Minibinder variants against a barrier-to-autointegration factor-like protein

The target was the barrier-to-autointegration factor-like protein from Percomorphaceae.

Target sequence: MAGFLLFHRPSSQRGPSCSSRCFPGLSMSSTTQKHRDFVGEPMGDKSVTALSGIGATLGEKLRQQGFDKAYVVLGQFLLLKKDPEMFSEWLKDASGANGRQAAVCTQCLREWSDAFL

Starting binder: SRRLVRKMKRILLELYRFLKEHGGGEEDLREFKRDIDALREPSSAFTLAFLMGTSFRLIQEAGLSPEKYEEAWRILKRFVEAAIEYFEEEAANQ

Structure prediction before any mutation:
């Protein structure tokens, strides 16, 4: 059942997937310490600006719509069934993110969810 | 549909009662209950995302034993599935 995969326990018992971190070169120009810090542990109640690709400007636009915490944005990602194209388009519309910023944040959430959901 | 909204409310109330019994914070749960009671047709995508994310946070913060944590996750899974079904129904009607 598709919903079953969305509900692997978000426990710290599952580390990051090696396959998610084996994209050398082309897709990794946006990989930062911020990205590594986010995907390496449970998200807790971190601010929306903890998400890779989301700085103060985009974060403020998201906060104005109620997305002040990373876990609320996770809710949106899950509602869109973790579909990267749908989530990226939503993020551009909601925050004014450009294509690069949206792709970075989408990858951040995808990697996090692969490791912890 | 009104059927899916009622289903989502019942599932979230089940989660609320579970967390109240097993260690959720009183103020957070009072706020959660208020949000559940306010859920109605039509429901926005934001409302569903917010409830989904809030449910996830409350489960994480409840300090549950592994067994109780798994029980809470099974309840949340049912809510996510119903919410996706509702969201897809609404998108299909546009």
């Amino acid at each position: 059942m598709a919903g079953f995969l969305l509900f692997h326990r978000p426990s710290s018992q599952r580390g990051p997937s090696c396959s998610s971190r084996c994209f050398p070169g082309l897709s990794m120009s946006s990989t930062t310490q911020k990205h590594r810090d986010f995907v390496g542990e449970p998200m807790g109640d971190k601010s929306v600006t903890a998400l890779s690709g989301i700085g103060a400007t985009l974060g403020e636009k998201l906060r104005q719509q109620g997305f002040d915490k990373a876990y609320v944005v996770l809710g949106q990602f899950l509602l869109l069934k973790k579909d990267p194209e749908m989530f990226s388009e939503w993020l551009k519309d909601a925050s004014g993110a450009n294509g690069r910023q949206a792709a970075v944040c989408t990858q951040c959430l995808r990697e996090w969810s692969d490791a912890f959901l | 549909s009104r059927r899916l909204v009622r289903k989502m409310k019942r599932i979230l109330l089940e989660l609320y009662r579970f967390l109240k019994e097993h260690g959720g914070g009183e103020e957070d749960l009072r706020e959660f209950k208020r949000d559940i009671d306010a859920l109605r047709e039509p429901s926005s995508a934001f409302t569903l995302a917010f409830l989904m994310g809030t449910s996830f946070r409350l489960i994480q913060e409840a300090g549950l034993s592994p067994e109780k944590y798994e029980e809470a996750w099974r309840i949340l899974k049912r809510f996510v599935e119903a919410a996706i079904e509702y969201f897809e129904e609404e998108a299909a009607n546009q």

All the structures and changes in binding described here were predicted by computation, and none was measured.

Trial 1. One would expect the binder carrying G53R+E61N to bind far more weakly than the starting design, our first reference. In binder helix 3, G53 had grazed target Y71 and G75, and E61 had grazed target D45. The variant could not be placed reliably on the target. Arginine may have needed room that glycine did not, although the two mutations were not separated.

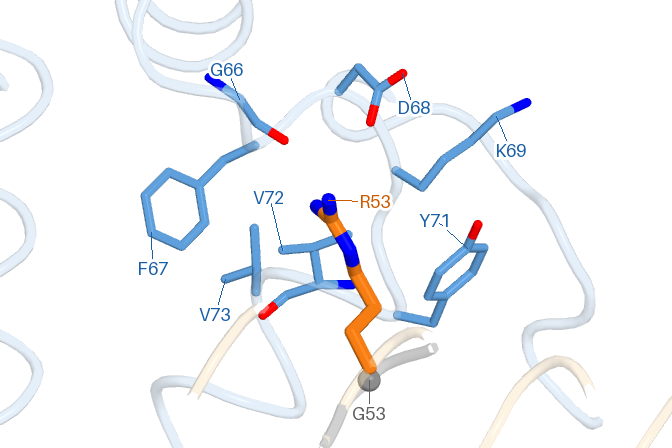
G53R overlaid on the reference pose, with the old residue in gray, the new one in orange, and target residues including F67, Y71 and V72 in blue. Here and below, any dashes link polar atoms that lie close in one sampled model; some don't hold up in repeat predictions, and the text doesn't count them.

Trial 2. For F56R+R57V, the computed verdict was a large destabilization of binding. Binder F56 had rested against target L74, W112 and L117, and its neighbor R57 against target Y71. No dependable bound structure emerged. Putting a charge into that hydrophobic patch was a plausible cause, though shortening residue 57 could also have contributed.

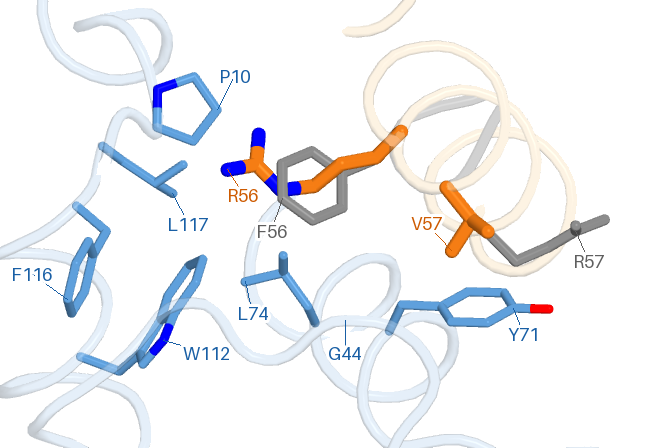
F56R+R57V overlaid on the reference pose, near target Y71, L74, W112 and L117.

Trial 3. A49Y+K77R seemed, in the prediction, to hurt binding badly. Binder A49 had nestled against target G75 and Q76, while K77 in helix 4 only brushed target G3. The variant's position on the target was uncertain. An alanine facing a glycine lets two helices approach closely, and a tyrosine ring may have prevented that.

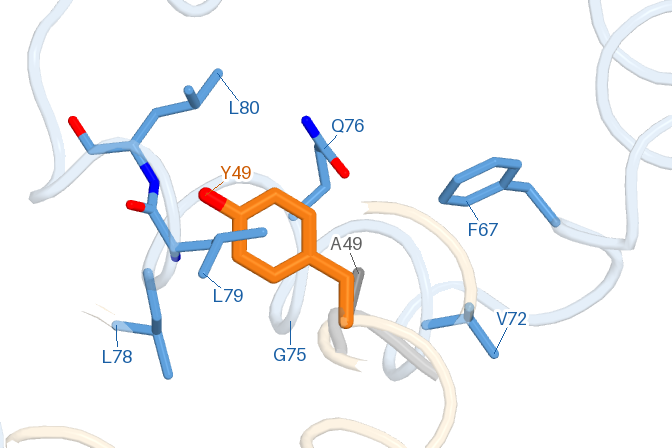
A49Y overlaid on the reference pose, near target G75, Q76 and L79.

Trial 4. One would expect the T54M variant to bind about as tightly as the reference. Threonine in binder helix 3 had scarcely reached target Y71, whereas the longer methionine lay against it. The added contact brought no clear benefit, and the starting design remained the reference.

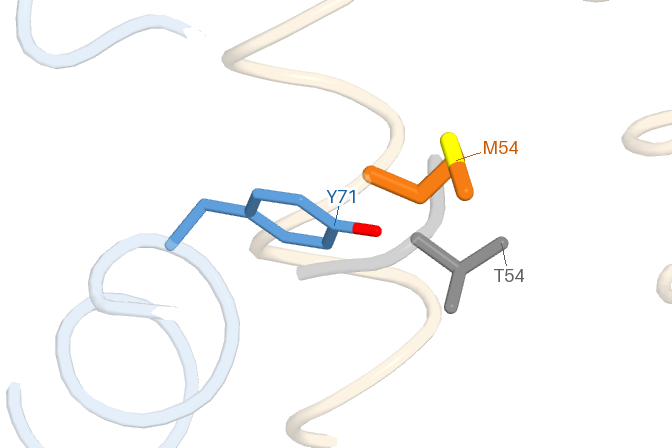
T54M beside target Y71.

Trial 5. E81D was computed to stabilize binding, and the variant became the reference. Neither glutamate nor the shorter aspartate at this position in binder helix 4 made a lasting contact with the target, so the contacts did not explain the gain.

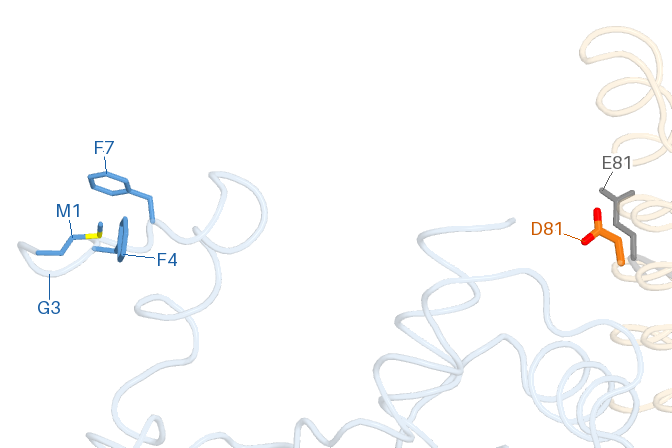
E81D shown with target M1, G3, F4 and F7.

Trial 6. F46V+M52F appeared to hurt modelled binding and was set aside. At binder position 46, valine kept target F67 but lost G66. At position 52, phenylalanine kept target G75 and L78 but traded L79 for L74. Binder L48 and F87 also lost target L79, and binder Y69 lost its hydrogen bond to the backbone of target F116. Shrinking one side chain while stiffening another may have shifted how helix 3 sat.

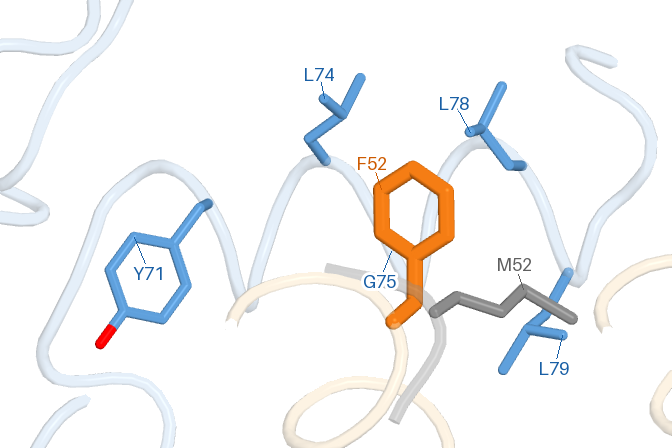
M52F among target L74, G75, L78 and L79.

Trial 7. With T54Y, one would expect binding about as tight as before. The tyrosine leaned on target Y71, which threonine had hardly touched, and binder Q60 gained contacts with target P42 and W112. As with methionine, a larger residue here added contact without displacing the reference.

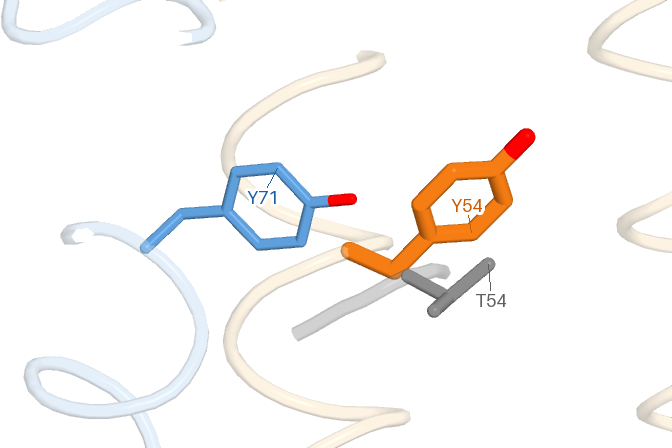
T54Y beside target Y71.

Trial 8. The predicted verdict on W73K+I84Q was stabilizing for binding, and both helix 4 mutations were carried forward. Lysine lay against target L117, as tryptophan had. Glutamine preserved the contacts with target L79 and K81 and added a hydrogen bond to the backbone of target L78. Elsewhere, binder Q60 gained target W112 and binder F56 lost target L74. The new bond may have helped, as may a positive charge near the target's C-terminus, but neither mutation was tried alone.

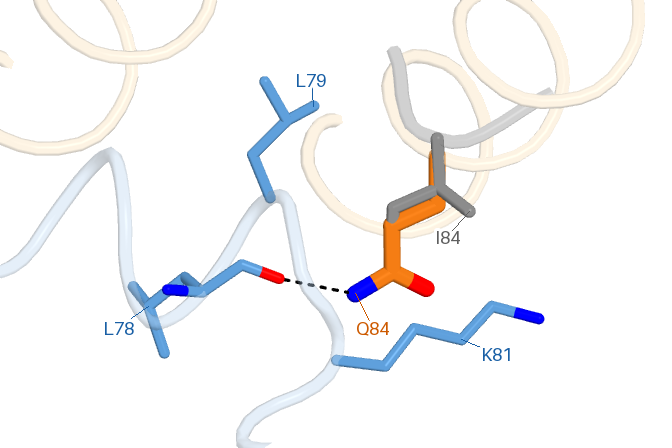
I84Q beside target L78, L79 and K81.

Trial 9. F87M looked neutral for predicted binding and was not kept. The phenylalanine in binder helix 4 had covered target L79 and L80, while methionine reached only L79. A flexible hydrophobic side chain apparently sufficed here.

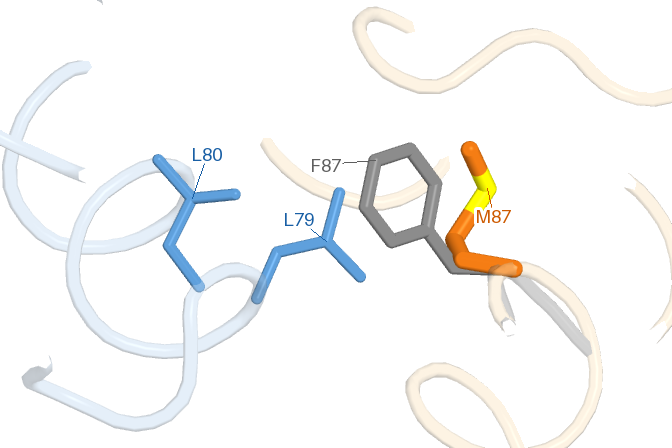
F87M beside target L79 and L80.

Trial 10. One would expect Y69I+A83R to weaken binding greatly, so the reference stood. Isoleucine lost the hydrogen bond from binder Y69 to the backbone of target F116. Arginine pressed against target L79, which alanine had only skimmed. Binder L48 and Q84 both lost that leucine, and Q84 also lost its bond to target L78. The arginine may have crowded out existing contacts, though the pairing left the cause open.

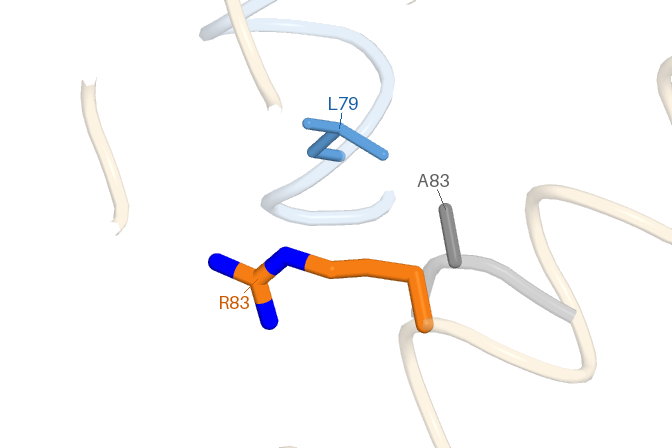
A83R beside target L79.

Trial 11. For H22E+F50L, the computed verdict was neutral for binding, and neither mutation was retained. Position 22, in binder helix 1, had no persistent target contact with either side chain. In helix 3, leucine met target V72 just as phenylalanine had, suggesting that this contact did not require a ring.

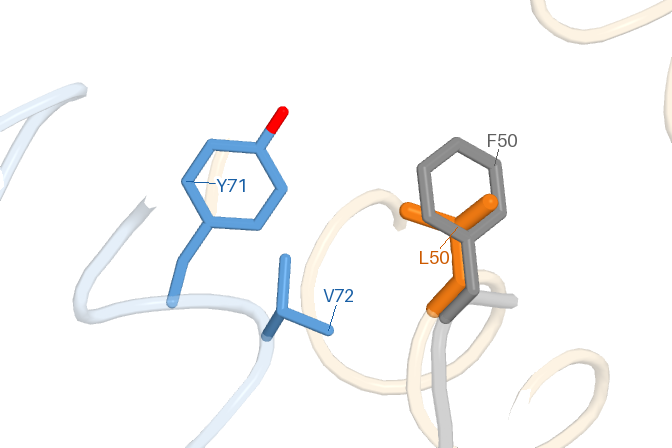
F50L beside target Y71 and V72.

Trial 12. F56V+Q84I seemed to help predicted binding, and this variant became the reference. Binder F56 had contacted target W112, F116 and L117, whereas valine contacted L74, W112 and L117. Restoring isoleucine at binder position 84 gave up the hydrogen bond to target L78 but kept L79 and K81. Unlike the earlier arginine, valine left position 56 hydrophobic and may have fitted the patch well, but the gain could only be assigned to the pair.

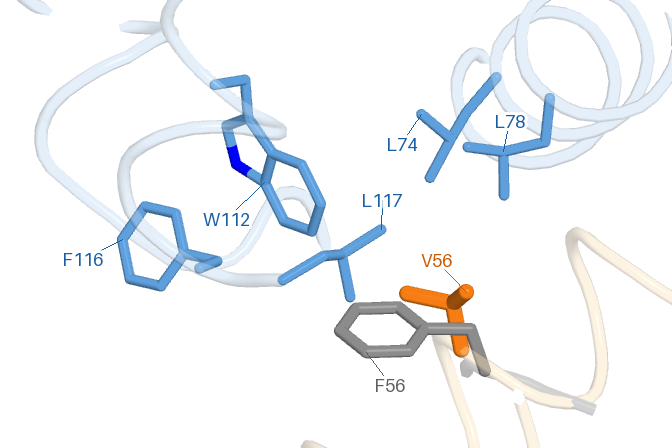
F56V among target L74, W112, F116 and L117.

Trial 13. One would expect the A49R+K73R variant to bind more weakly, and it was dropped. Binder R49 kept target G75 and Q76, reached F67 and formed a hydrogen bond to Q76. Binder R73, like the lysine, touched target L117 and bonded to its backbone. Although binder F50 gained target Y71, binder F46 lost target F67 and V72, and binder F87 lost target L80. Bulk at position 49 probably disturbed the surrounding packing, which would also fit the tyrosine result.

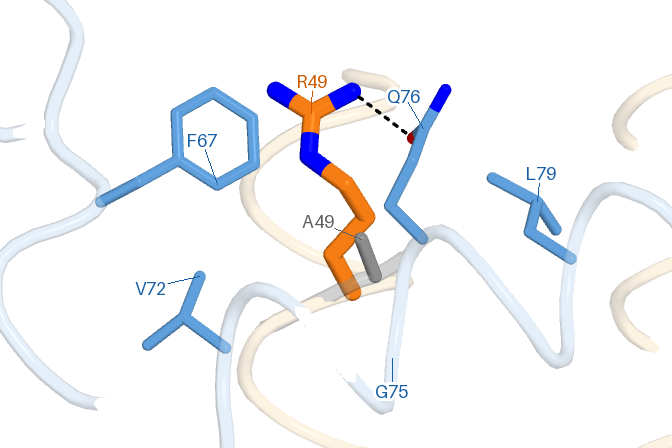
A49R among target F67, V72, G75 and Q76.

Trial 14. F46Y+I84Q was computed to be neutral for binding, leaving the reference unchanged. Tyrosine kept target G66, F67 and V72 and added a hydrogen bond to the G66 backbone. Glutamine again bonded to the backbone of target L78 while touching L79 and K81. Polar groups must shed water to form such bonds, which may have cancelled the benefit.

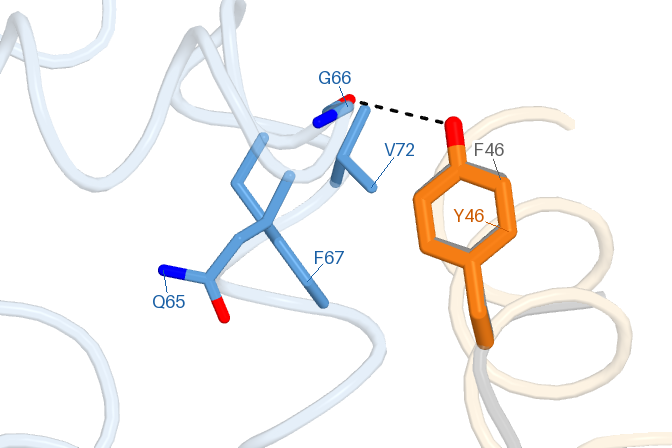
F46Y beside target Q65, G66, F67 and V72.

Trial 15. E61R seemed to make little difference to modelled binding and was not adopted. The glutamate had brushed target G44, and the arginine brushed target D45. Binder R57 gained a salt bridge with target D45, but such pairs often contribute little when exposed to water, as this one may have been.

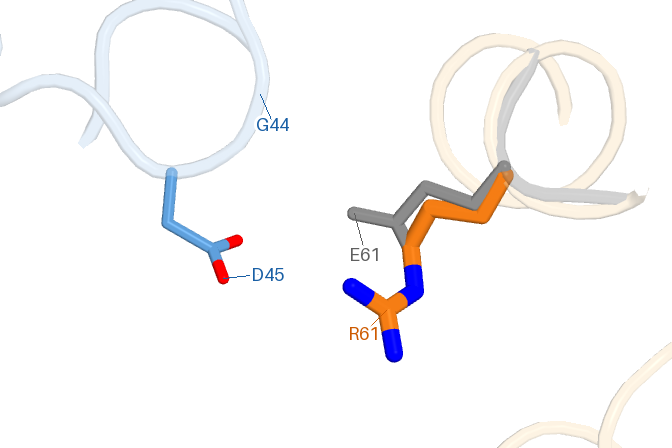
E61R near target G44 and D45.

Trial 16. One would expect Y69L to leave binding about as tight as in the reference, which stayed in place. Leucine lost the hydrogen bond to the backbone of target F116, while binder K73 moved its own backbone bond from target L117 to F116, perhaps compensating. This tolerance pointed toward A83R as the problem in trial 10, although both the replacement at 69 and the reference had differed there.

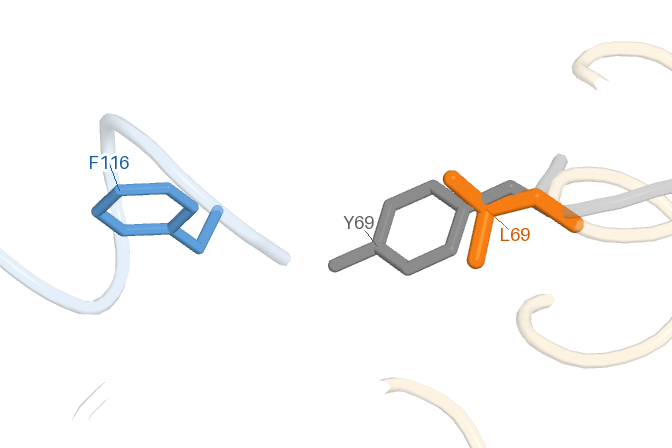
Y69L near target F116.

Trial 17. For G53F+L76V, the predicted verdict was strongly destabilizing for binding. Binder G53 had lightly touched target Y71 and G75, and binder L76 had just reached target L117. The variant yielded no trustworthy bound arrangement. As in trial 1, a large residue had replaced the glycine, suggesting a lack of space, though each trial included a second mutation.

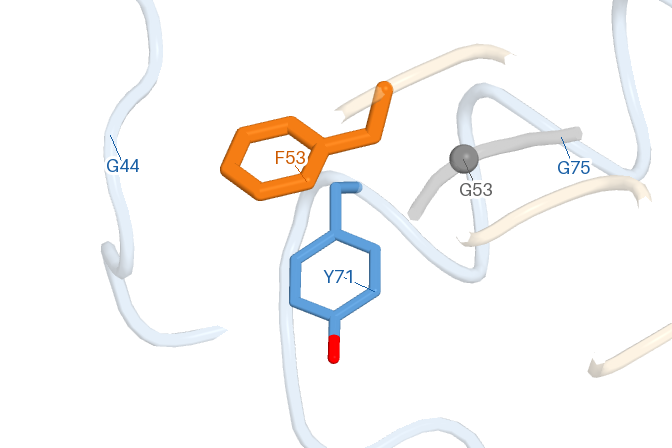
G53F overlaid on the reference pose, near target G44, Y71 and G75.

The best design of the series was that of trial 12, which differed from the start by F56V+W73K+E81D. It ranked far above the start in predicted binding, and its interface was modelled with confidence.

Final binder: SRRLVRKMKRILLELYRFLKEHGGGEEDLREFKRDIDALREPSSAFTLAFLMGTSVRLIQEAGLSPEKYEEAKRILKRFVDAAIEYFEEEAANQ

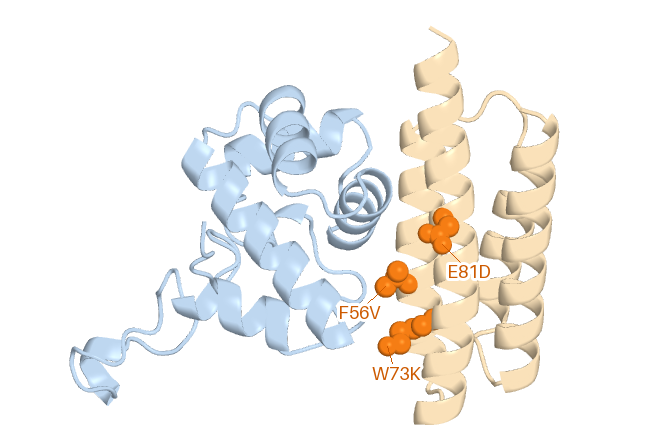
The final complex, with the target in pale blue, the binder in pale orange, and the side chains from F56V+W73K+E81D as orange spheres.

The predictions favored a largely hydrophobic face on binder helix 3. F46 and F50 covered target V72, with F46 also on target G66 and F67, while L48 and M52 shared target L79. Position 56 suited a nonpolar side chain, valine in the best design, against target L74, W112 and L117. Binder R57 and Q60 extended this face to target Y71 and P42, respectively. Small residues appeared to be needed at binder positions 49 and 53, opposite target G75.

In binder helix 4, the predictions favored lysine at 73 beside target L117, isoleucine or glutamine at 84, and phenylalanine or methionine at 87, the last two positions lying on target L79. Binder E88, never varied, formed a salt bridge with target K81, and aspartate was preferred at binder position 81 for no evident reason. Judging from paired mutations, the changes to avoid were bulk at 49, 53 or 83, a charge at 56, and F46V+M52F together. Extra hydrogen bonds or contacts did not reliably improve predicted binding, and preserving the close hydrophobic fit appeared to matter more.